Researcher: The target is the mannose-6-phosphate isomerase type II C-terminal domain-containing protein from the Parcubacteria group.

Target sequence: MEHEIKKETRPWGEFVQYVFNEKCTVKIITVKKGEELSLQSHENRDELWVAIDNDLKVELDGREIFPKREDIVFIPRKSKHRLSAPNKKGRILEVSFGDFDEKDEIRYEDKYGRK

Starting antibody Fv: VH: QVQLTESGPGLVAPSQSLSITCTVSGFRIYVFEVHWVRQPPGKGLEWLVVIDFNDNKDYNSALKSRLSISKDNSKSQVFLKMNSLQTDDTAMYYCARMTGDDYWGQGTTLTVSS VL: DIELTQSPATLSVTPGDSVSLSCRASQSIYDFLHWYQQKSHESPRLLIKYASELESGIPSRFSGSGSGTDFTLSINSVETEDFGMYFCQQNWKVPYTFGGGTKLEIK

The predicted pose of the binder on its target:
């Protein structure tokens, strides 16, 4: 079903809920200045990216997106995506929903010669 | 239950502007993007514009100078504007979510006529 | 922009016939090609995503194939409810584009 990603306001402030009671794998990806990941898709998992730093570039289904710190990018299964850091080193928090399998990816373009 | 509902003026004179609202329930527009697509009577589908979760936008290149899009996350509404309407802008206008699962509104008809 | 060319423009068939609809892309879009059905006065309905994945709730008589630039939607044993318009759509690059459509009509 739909993942429960939401923003909540309270008298004391606010919070953003990324995951609610479901299996996931969470990691931070750091991309060096001028580098990029492969353009890829995942057959069997959805992902949520949360920008830790500004100045990241995200390609998603043919679109170019430049998230600000704390912006989210939802990446459904099969969606074509790539993370890059064109101007300076940057970090993203990646939530991968469900079971993570590193072999669950299709690569379309890879700066380092992988496919 | 996911629902998208378009509302607009129905009939507009040439050279005027279009303003259409898409009201969304069942998903959050600060998580998923919303697209606009139109269909002239008896013709095919034409993708117009998308607004994503963080207000990034991409436009049909032929219509870019006449289109604008915005949203109000708290009202769960997306607003399409198109300037300098001509009779060939007469069409059914749909809002849709195309990321992940596919959901379309029922559409709203715009007629551009004097 | 990526052009999608659908052929034929019209298919006239008898229920029970099997048919194939063609969609060709002006450049490679890998498998980022989707098929929609649209009946009169209705919104488009997704049938096949990513060239060959049958959408949930769609009858198994529909199938899709192809990759790169040449794609096919197949309907095995057409039923009366299948008559209408069929559009292909790509989401490999912005602007997203649709084919011109194929009308499936009763003979």
């Amino acid at each position: 079903m739909e993942h429960e990603i939401k923003k909540e306001t309270r008298p004391w402030g606010e919070f953003v809920q990324y995951v609610f009671n479901e299996k996931c794998t969470v990691k931070i990806i750091t991309v060096k200045k001028g580098e990029e990941l492969s353009l890829q898709s995942h057959e069997n998992r959805d992902e949520l990216w949360v920008a830790i730093d500004n100045d990241l570039k995200v390609e998603l289904d043919g679109r170019e997106i430049f998230p600000k710190r704390e912006d989210i990018v939802f990446i459904p299964r099969k969606s074509k995506h790539r993370l890059s850091a064109p101007n300076k080193k940057g970090r993203i928090l990646e939530v991968s929903f469900g079971d993570f399998d590193e072999k669950d990816e299709i690569r379309y373009e890879d700066k380092y010669g992988r496919k | 239950q996911v629902q998208l509902t378009e509302s607009g003026p129905g009939l507009v004179a040439p050279s005027q502007s279009l303003s259409i609202t898409c009201t969304v329930s069942g998903f959050r527009i600060y998580v998923f993007e919303v697209h606009w697509v139109r269909q002239p009577p008896g013709k095919g589908l034409e993708w117009l514009v998308v607004i994503d979760f963080n207000d990034n936008k991409d436009y049909n290149s032929a219509l870019k100078s006449r289109l604008s899009i915005s949203k109000d996350n708290s009202k769960s509404q997306v607003f399409l504007k198109m300037n300098s309407l001509q009779t060939d802008d007469t069409a059914m206008y749909y809002c849709a979510r195309m990321t992940g699962d596919d959901y379309w509104g029922q559409g709203t008809t715009l007629t551009v006529s004097s | 922009d990526i052009e999608l060319t659908q052929s034929p423009a019209t298919l006239s068939v008898t229920p029970g016939d099997s048919v194939s609809l063609s969609c060709r892309a002006s450049q490679s879009i890998y498998d980022f090609l989707h098929w929609y059905q649209q009946k009169s006065h209705e919104s488009p309905r997704l049938l096949i995503k990513y060239a060959s994945e049958l959408e949930s709730g769609i009858p198994s008589r529909f199938s899709g194939s192809g990759s790169g630039t040449d794609f096919t939607l197949s309907i095995n044993s057409v039923e009366t409810e299948d008559f209408g318009m069929y559009f292909c759509q790509q989401n490999w690059k912005v602007p997203y584009t649709f084919g011109g459509g194929t009308k499936l009509e009763i003979k």

Modeller: All the structures and binding outcomes here are predictions from modelled complexes, not measurements.

Researcher: I'm thinking about H:Y30I, numbering each chain sequentially, with H: and L: marking the binder's heavy and light chains and target residues unprefixed. Worth it?

Modeller: Probably not; binding is predicted to fall. In CDR-H1, H:Tyr30 lies against Lys6 and Lys7 and hydrogen-bonds to the Lys7 backbone. Isoleucine only grazes Ile5, Lys6 and Ile72, perhaps because it lacks the reach. The starting design remains the parent, the best so far, on which swaps are made.

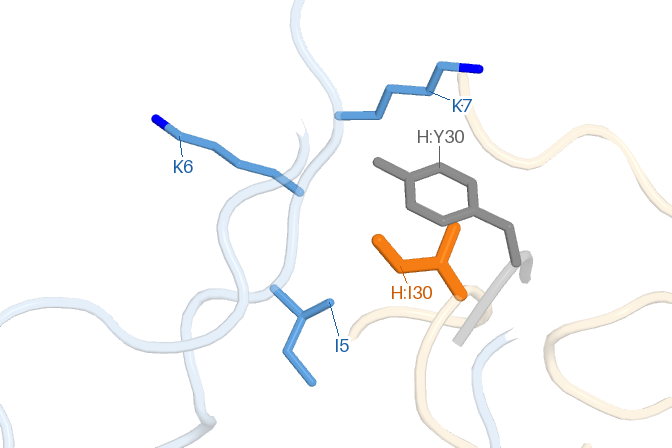
H:Y30I beside Ile5, Lys6 and Lys7, with the old side chain gray, the new one orange and target residues blue. Throughout, dashed lines are the polar contacts of just the one model drawn; the text counts only contacts that most of the models share.

Researcher: Does H:D52E compromise recognition of the target?

Modeller: No, predicted recognition improves. In CDR-H2, glutamate keeps the aspartate's salt bridge to Arg63 and, being one carbon longer, also reaches Ile65. Nearby, H:Glu33 gains contact with Arg63 and H:Phe53 with Ile65, while H:Asn54 moves its hydrogen bond from the Ile72 backbone to that of Phe66. The benefit may come from this wider resettling. This becomes the parent.

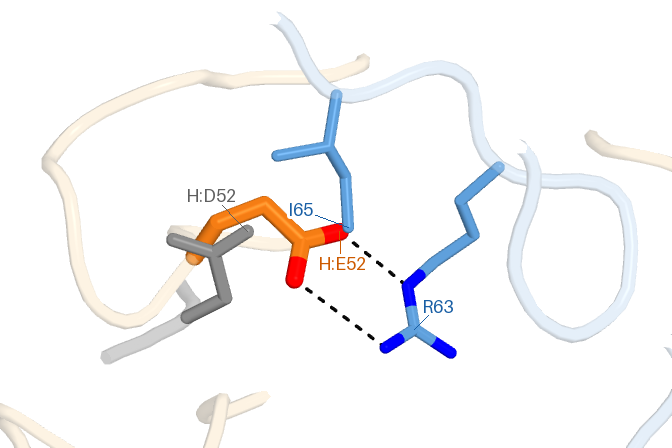
H:D52E with target Arg63 and Ile65.

Researcher: Where does H:F53N + H:D58Q + L:V94L land relative to the parent?

Modeller: Above it in predicted binding, so all three swaps carry forward. H:Asn53 trades the ring's packing against Ile65, Asp71, Ile72 and Val73 for a hydrogen bond to the Ile72 backbone. Where H:Asp58 only skims Arg63 and Glu64, glutamine rests on both and bonds to the Glu64 backbone. In CDR-L3, L:Leu94 touches Gly62 as well as Arg63. Amides plausibly suit this exposed backbone, but no single swap can take the credit.

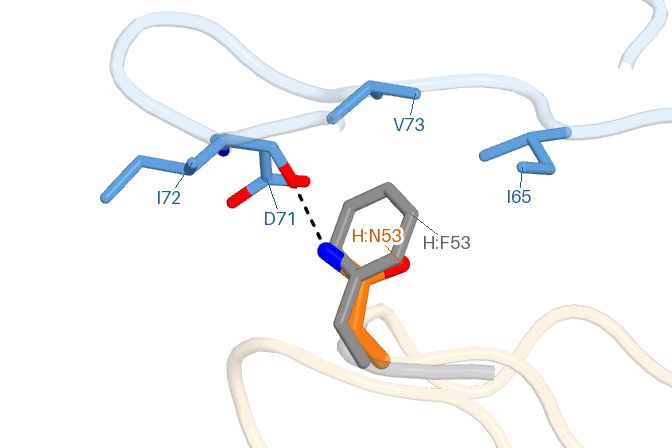
H:F53N with target Ile65, Asp71, Ile72 and Val73.

Researcher: Is going back with H:E52D worth it now?

Modeller: Not for binding; little change is expected, and H:Glu52 stays. Aspartate loses the Arg63 salt bridge and hardly reaches Ile65, and H:Glu33 loses its own bridge to Arg63. New contacts from H:Arg28 and H:Tyr30 around Lys6 and Lys7 may compensate. Glutamate's earlier advantage seems to depend on its surroundings.

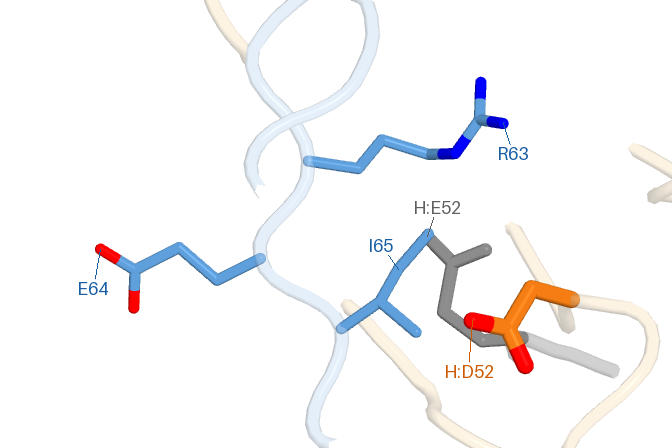
H:E52D with target Arg63, Glu64 and Ile65.

Researcher: Does H:F32Y + H:Q58E + L:Y30D compromise recognition?

Modeller: Yes, severely in the prediction, so the parent stands. H:Glu58 gives up glutamine's packing and backbone bond and puts a negative charge beside Glu64. H:Tyr32 keeps the Phe74 contact and adds a hydrogen bond to Glu2, while L:Asp30 still meets Tyr108. Repulsion from Glu64 is a plausible cause, though this step doesn't isolate it.

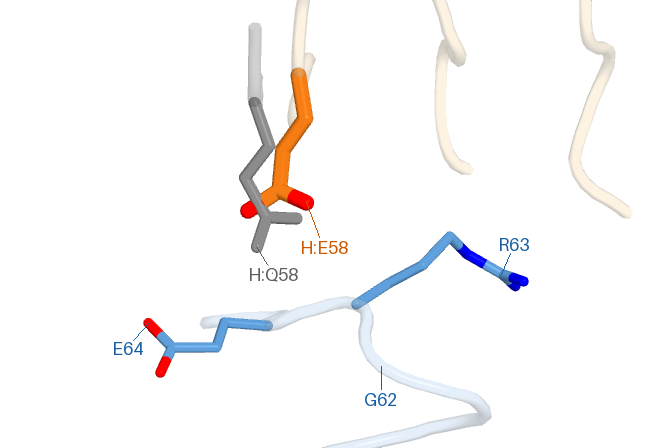
H:Q58E with target Gly62, Arg63 and Glu64.

Researcher: Where does L:L94K land?

Modeller: Far below the parent in predicted binding. Leucine sits against Gly62 and Arg63, but the lysine variant has no reliably modelled placement, so its contacts can't explain the drop. A positive charge near Arg63 may be unwelcome.

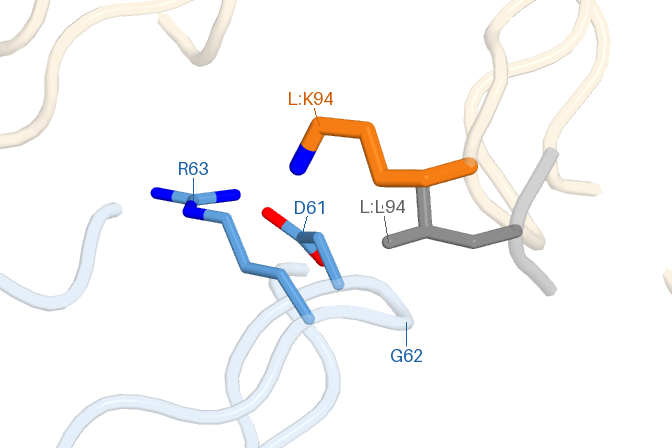
L:L94K with target Asp61, Gly62 and Arg63.

Researcher: I'm considering H:E52D + H:Q58D + L:N91T. Worth it?

Modeller: Probably not; weaker binding is predicted. The short aspartates make only glancing contact along Arg63 to Ile65, losing H:Glu52's salt bridge and H:Gln58's backbone bond. L:Thr91 loses asparagine's faint touch on Asp61 and Gly62. Since H:E52D alone is about neutral, the cost probably comes from the other swaps or the combination.

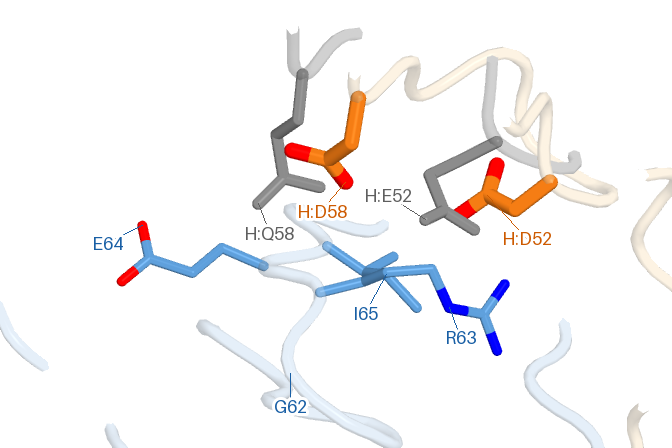
H:E52D + H:Q58D with target Gly62, Arg63, Glu64 and Ile65.

Researcher: Does H:Q58Y compromise recognition?

Modeller: Yes, modelled recognition suffers. Tyrosine keeps the packing and backbone bond at Glu64 but loses Arg63, and elsewhere L:Glu53 loses its salt bridge to Arg77. This suggests the backbone bond is not enough, and that the slimmer, flexible glutamine fits this strand better.

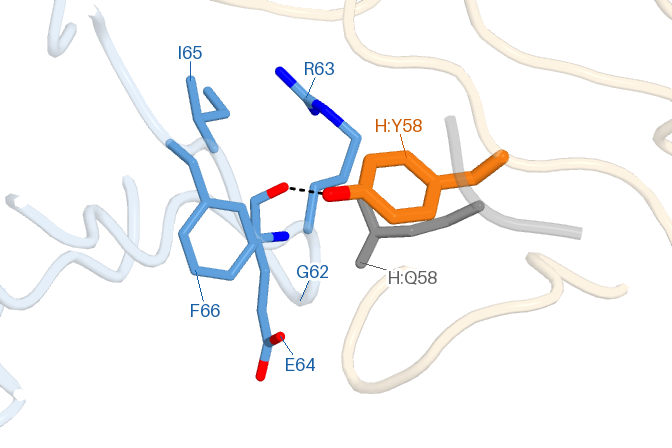
H:Q58Y beside the target stretch from Gly62 to Phe66.

Researcher: Where does H:Y30R land relative to the parent?

Modeller: On par, by prediction, so it isn't adopted. Arginine gives up tyrosine's packing on Lys7 and just brushes Ile72. Meanwhile H:Asn54 gains contact with Pro67, and H:Asn56 shifts its backbone bond from Phe66 to Glu64. Those adjustments may offset the loss.

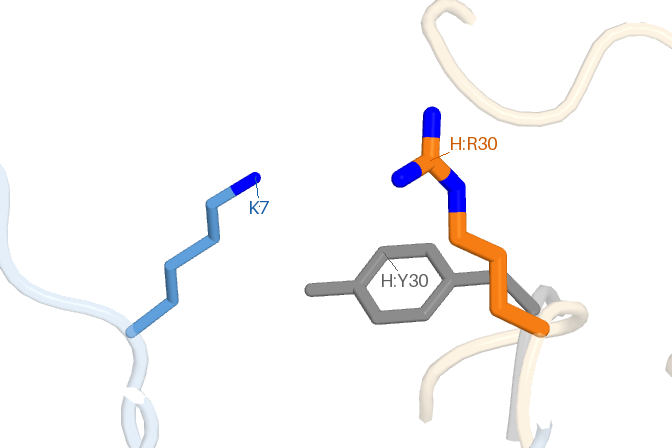
H:Y30R with target Lys7.

Researcher: Would H:E52Q be worth it?

Modeller: Not for binding; no real change is expected, and the parent stays. Glutamine still lies against Arg63 and Ile65, with a hydrogen bond to Arg63 replacing the salt bridge. A charge here appears dispensable, perhaps because H:Glu33 also pairs with that arginine.

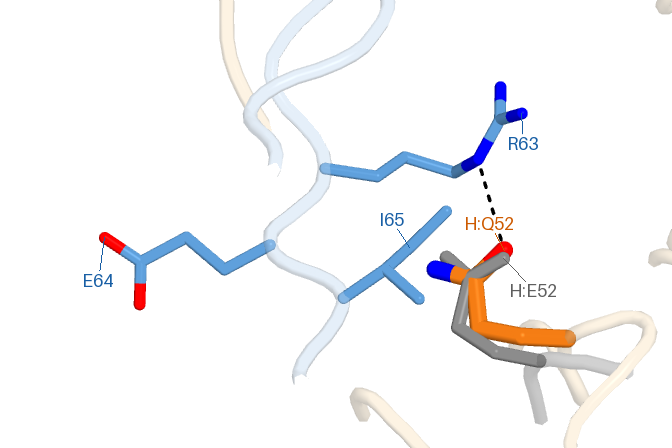
H:E52Q with target Arg63, Glu64 and Ile65.

Researcher: Does H:V31I + H:H35Y + H:Y103V compromise recognition?

Modeller: Yes, it is predicted to weaken. H:Ile31 contacts Ile5 as valine does, and H:Val103 loses tyrosine's marginal contact with Glu2. H:Tyr35 packs against and hydrogen-bonds to Arg63, which histidine scarcely reaches, but H:Thr99 loses its own bond to Arg63 and L:Glu53 its bridge to Arg77. A new partner for Arg63 may simply displace an old one, though the swaps' effects can't be separated.

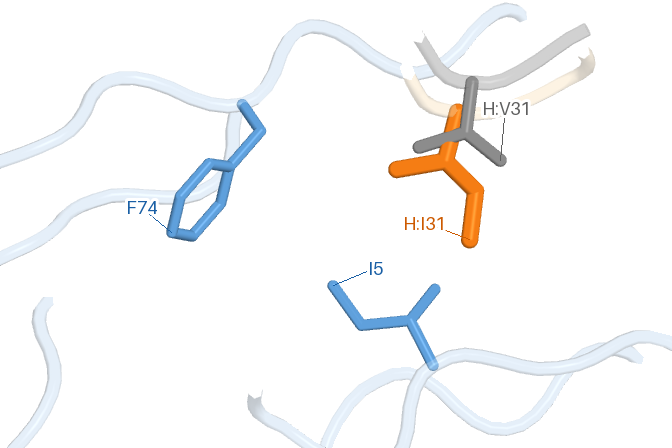
H:V31I with target Ile5 and Phe74.

Researcher: Where does H:N53R + L:F32Y + L:N91S land?

Modeller: Below the parent in computed binding. H:Arg53 loses the Ile72 backbone bond and brings a positive charge near Arg63. In CDR-L1, where phenylalanine rests on Lys80 and Tyr108, L:Tyr32 hydrogen-bonds to Tyr108 and the backbones of Lys78 and Lys80. L:Ser91 stays at the fringe, by Asp61. Repulsion may outweigh the new bonds, but this step doesn't judge any swap alone.

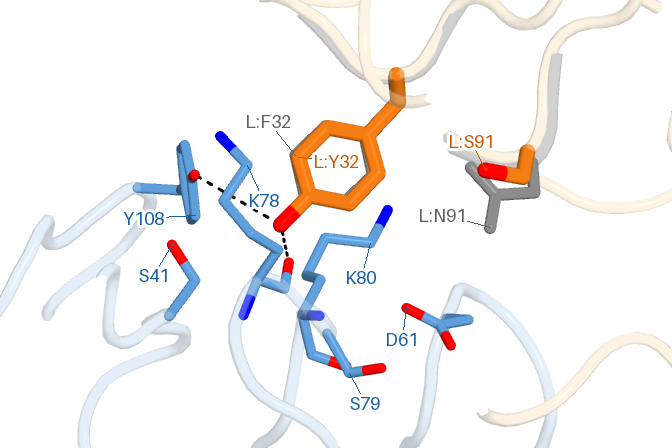
L:F32Y + L:N91S with target residues including Asp61, Lys78, Lys80 and Tyr108.

Researcher: I'm thinking about H:N56L + H:Y103K + L:L94E. Worth it?

Modeller: Probably not; binding is predicted to fall sharply. Leucine's side chain cannot replace H:Asn56's hydrogen bond to the Phe66 backbone, and it only skims Ile65 and Phe66. L:Glu94 loses most of leucine's contact with Gly62 and Arg63, despite a charge opposite to the arginine's. H:Lys103 has no lasting contact, and H:Gln58 also lets go of Arg63 and Glu64. Together the swaps seem to loosen the hold on this strand.

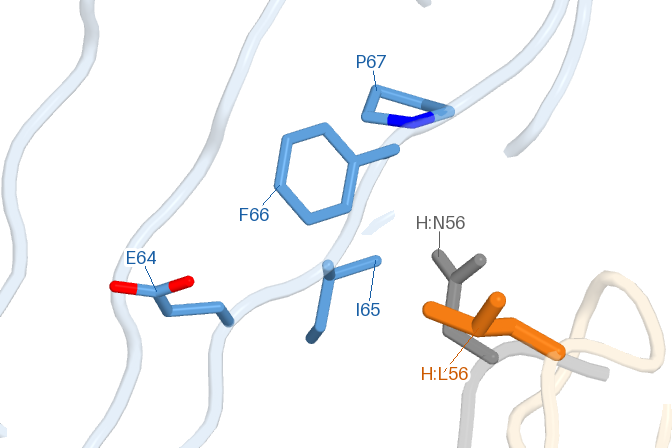
H:N56L with target Glu64, Ile65, Phe66 and Pro67.

Researcher: Does H:Y30Q + H:N54K + H:Q58I compromise recognition?

Modeller: Yes, a large loss is predicted. H:Lys54 gains a salt bridge to Asp71 but forfeits asparagine's bond to the Phe66 backbone. H:Gln30 leaves Lys7, and H:Ile58 leaves Arg63 and Glu64, neither finding a steady partner. The new charge pair apparently can't cover these combined losses.

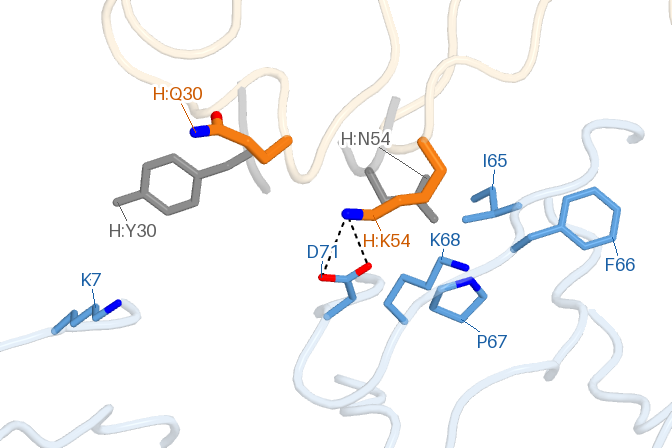
H:N54K + H:Y30Q with target residues including Lys7, Phe66 and Asp71.

Researcher: Where does H:Y30F land?

Modeller: Above the parent in predicted binding, and it becomes the new parent. Phenylalanine keeps the Lys7 contact and adds Val16 and Ile72, while H:Val31 also gains Ile72. Without the hydroxyl, the ring probably settles more easily into this nonpolar patch.

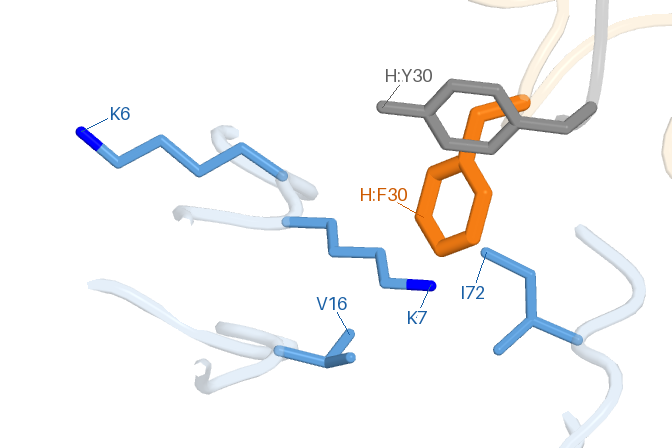
H:Y30F with target Lys6, Lys7, Val16 and Ile72.

Researcher: Is H:N53Y + H:T99Q + H:D101P worth it?

Modeller: Probably not; a steep drop in binding is predicted. H:Tyr53 keeps the Ile72 backbone bond and adds packing on Ile65, Ile72 and Val73. In CDR-H3, H:Gln99 loses threonine's bond to Arg63 and most of its Pro76 contact, while H:Pro101 removes a negative charge near Glu2. H:Phe30 also loses Val16. These mixed changes don't fully explain so large a drop; proline may distort the loop.

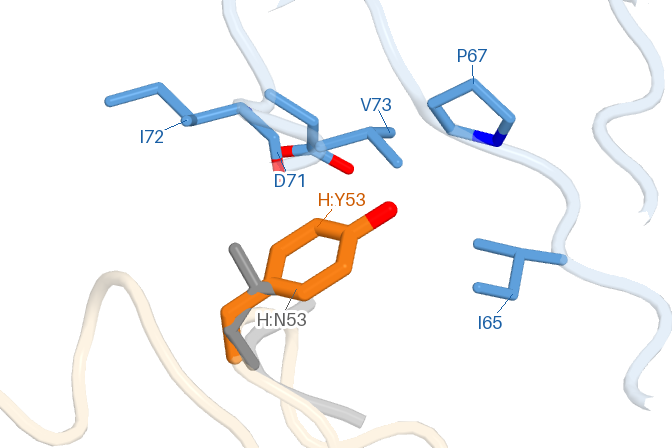
H:N53Y with target Ile65, Pro67, Asp71, Ile72 and Val73.

Researcher: Which design comes out best overall?

Modeller: The one carrying H:Y30F + H:D52E + H:F53N + H:D58Q + L:V94L. It is predicted to bind far better than the start, with a confidently modelled interface.

Final design: VH: QVQLTESGPGLVAPSQSLSITCTVSGFRIFVFEVHWVRQPPGKGLEWLVVIENNDNKQYNSALKSRLSISKDNSKSQVFLKMNSLQTDDTAMYYCARMTGDDYWGQGTTLTVSS VL: DIELTQSPATLSVTPGDSVSLSCRASQSIYDFLHWYQQKSHESPRLLIKYASELESGIPSRFSGSGSGTDFTLSINSVETEDFGMYFCQQNWKLPYTFGGGTKLEIK

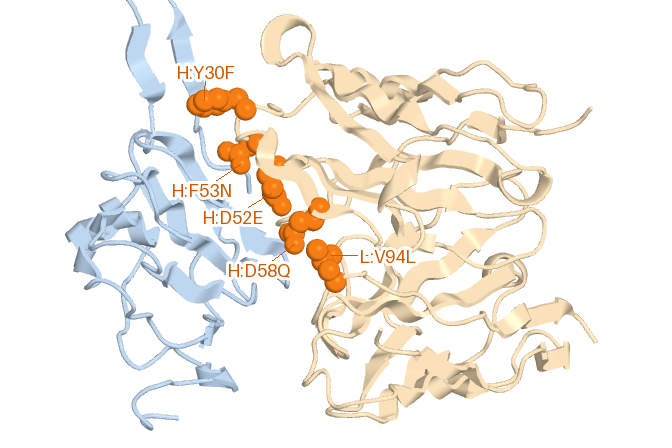
The whole final complex, with the target pale blue, the binder pale orange and side chains that differ from the start as orange spheres.

Researcher: So what does this target want from a binder?

Modeller: The predictions favor surrounding Arg63, with salt bridges from H:Glu33 and H:Glu52, hydrogen bonds from H:Thr99 and L:Tyr96, and nonpolar packing from H:Val50 and L:Leu94. Along the neighbouring backbone they favor neutral amides: H:Asn53 at Ile72, H:Asn54 and H:Asn56 at Phe66, and H:Gln58 at Glu64. With those present, H:52 also accepts aspartate or glutamine.

At H:30 they favor phenylalanine against Lys7, Val16 and Ile72. The best design also retains H:Phe32 on Phe74, light-chain aromatics around Lys80 and Tyr108, and salt bridges from H:Arg97 to Glu2 and from L:Glu53 to Arg77 and Lys78, though no step tests these alone.

Single swaps argue against isoleucine at H:30, tyrosine at H:58 and especially lysine at L:94. Combined steps suggest, less certainly, avoiding an acid at H:58 beside Glu64, a positive charge at H:53 beside Arg63, and any new contact that costs the existing hydrogen bonds to Arg63 or the nearby backbone.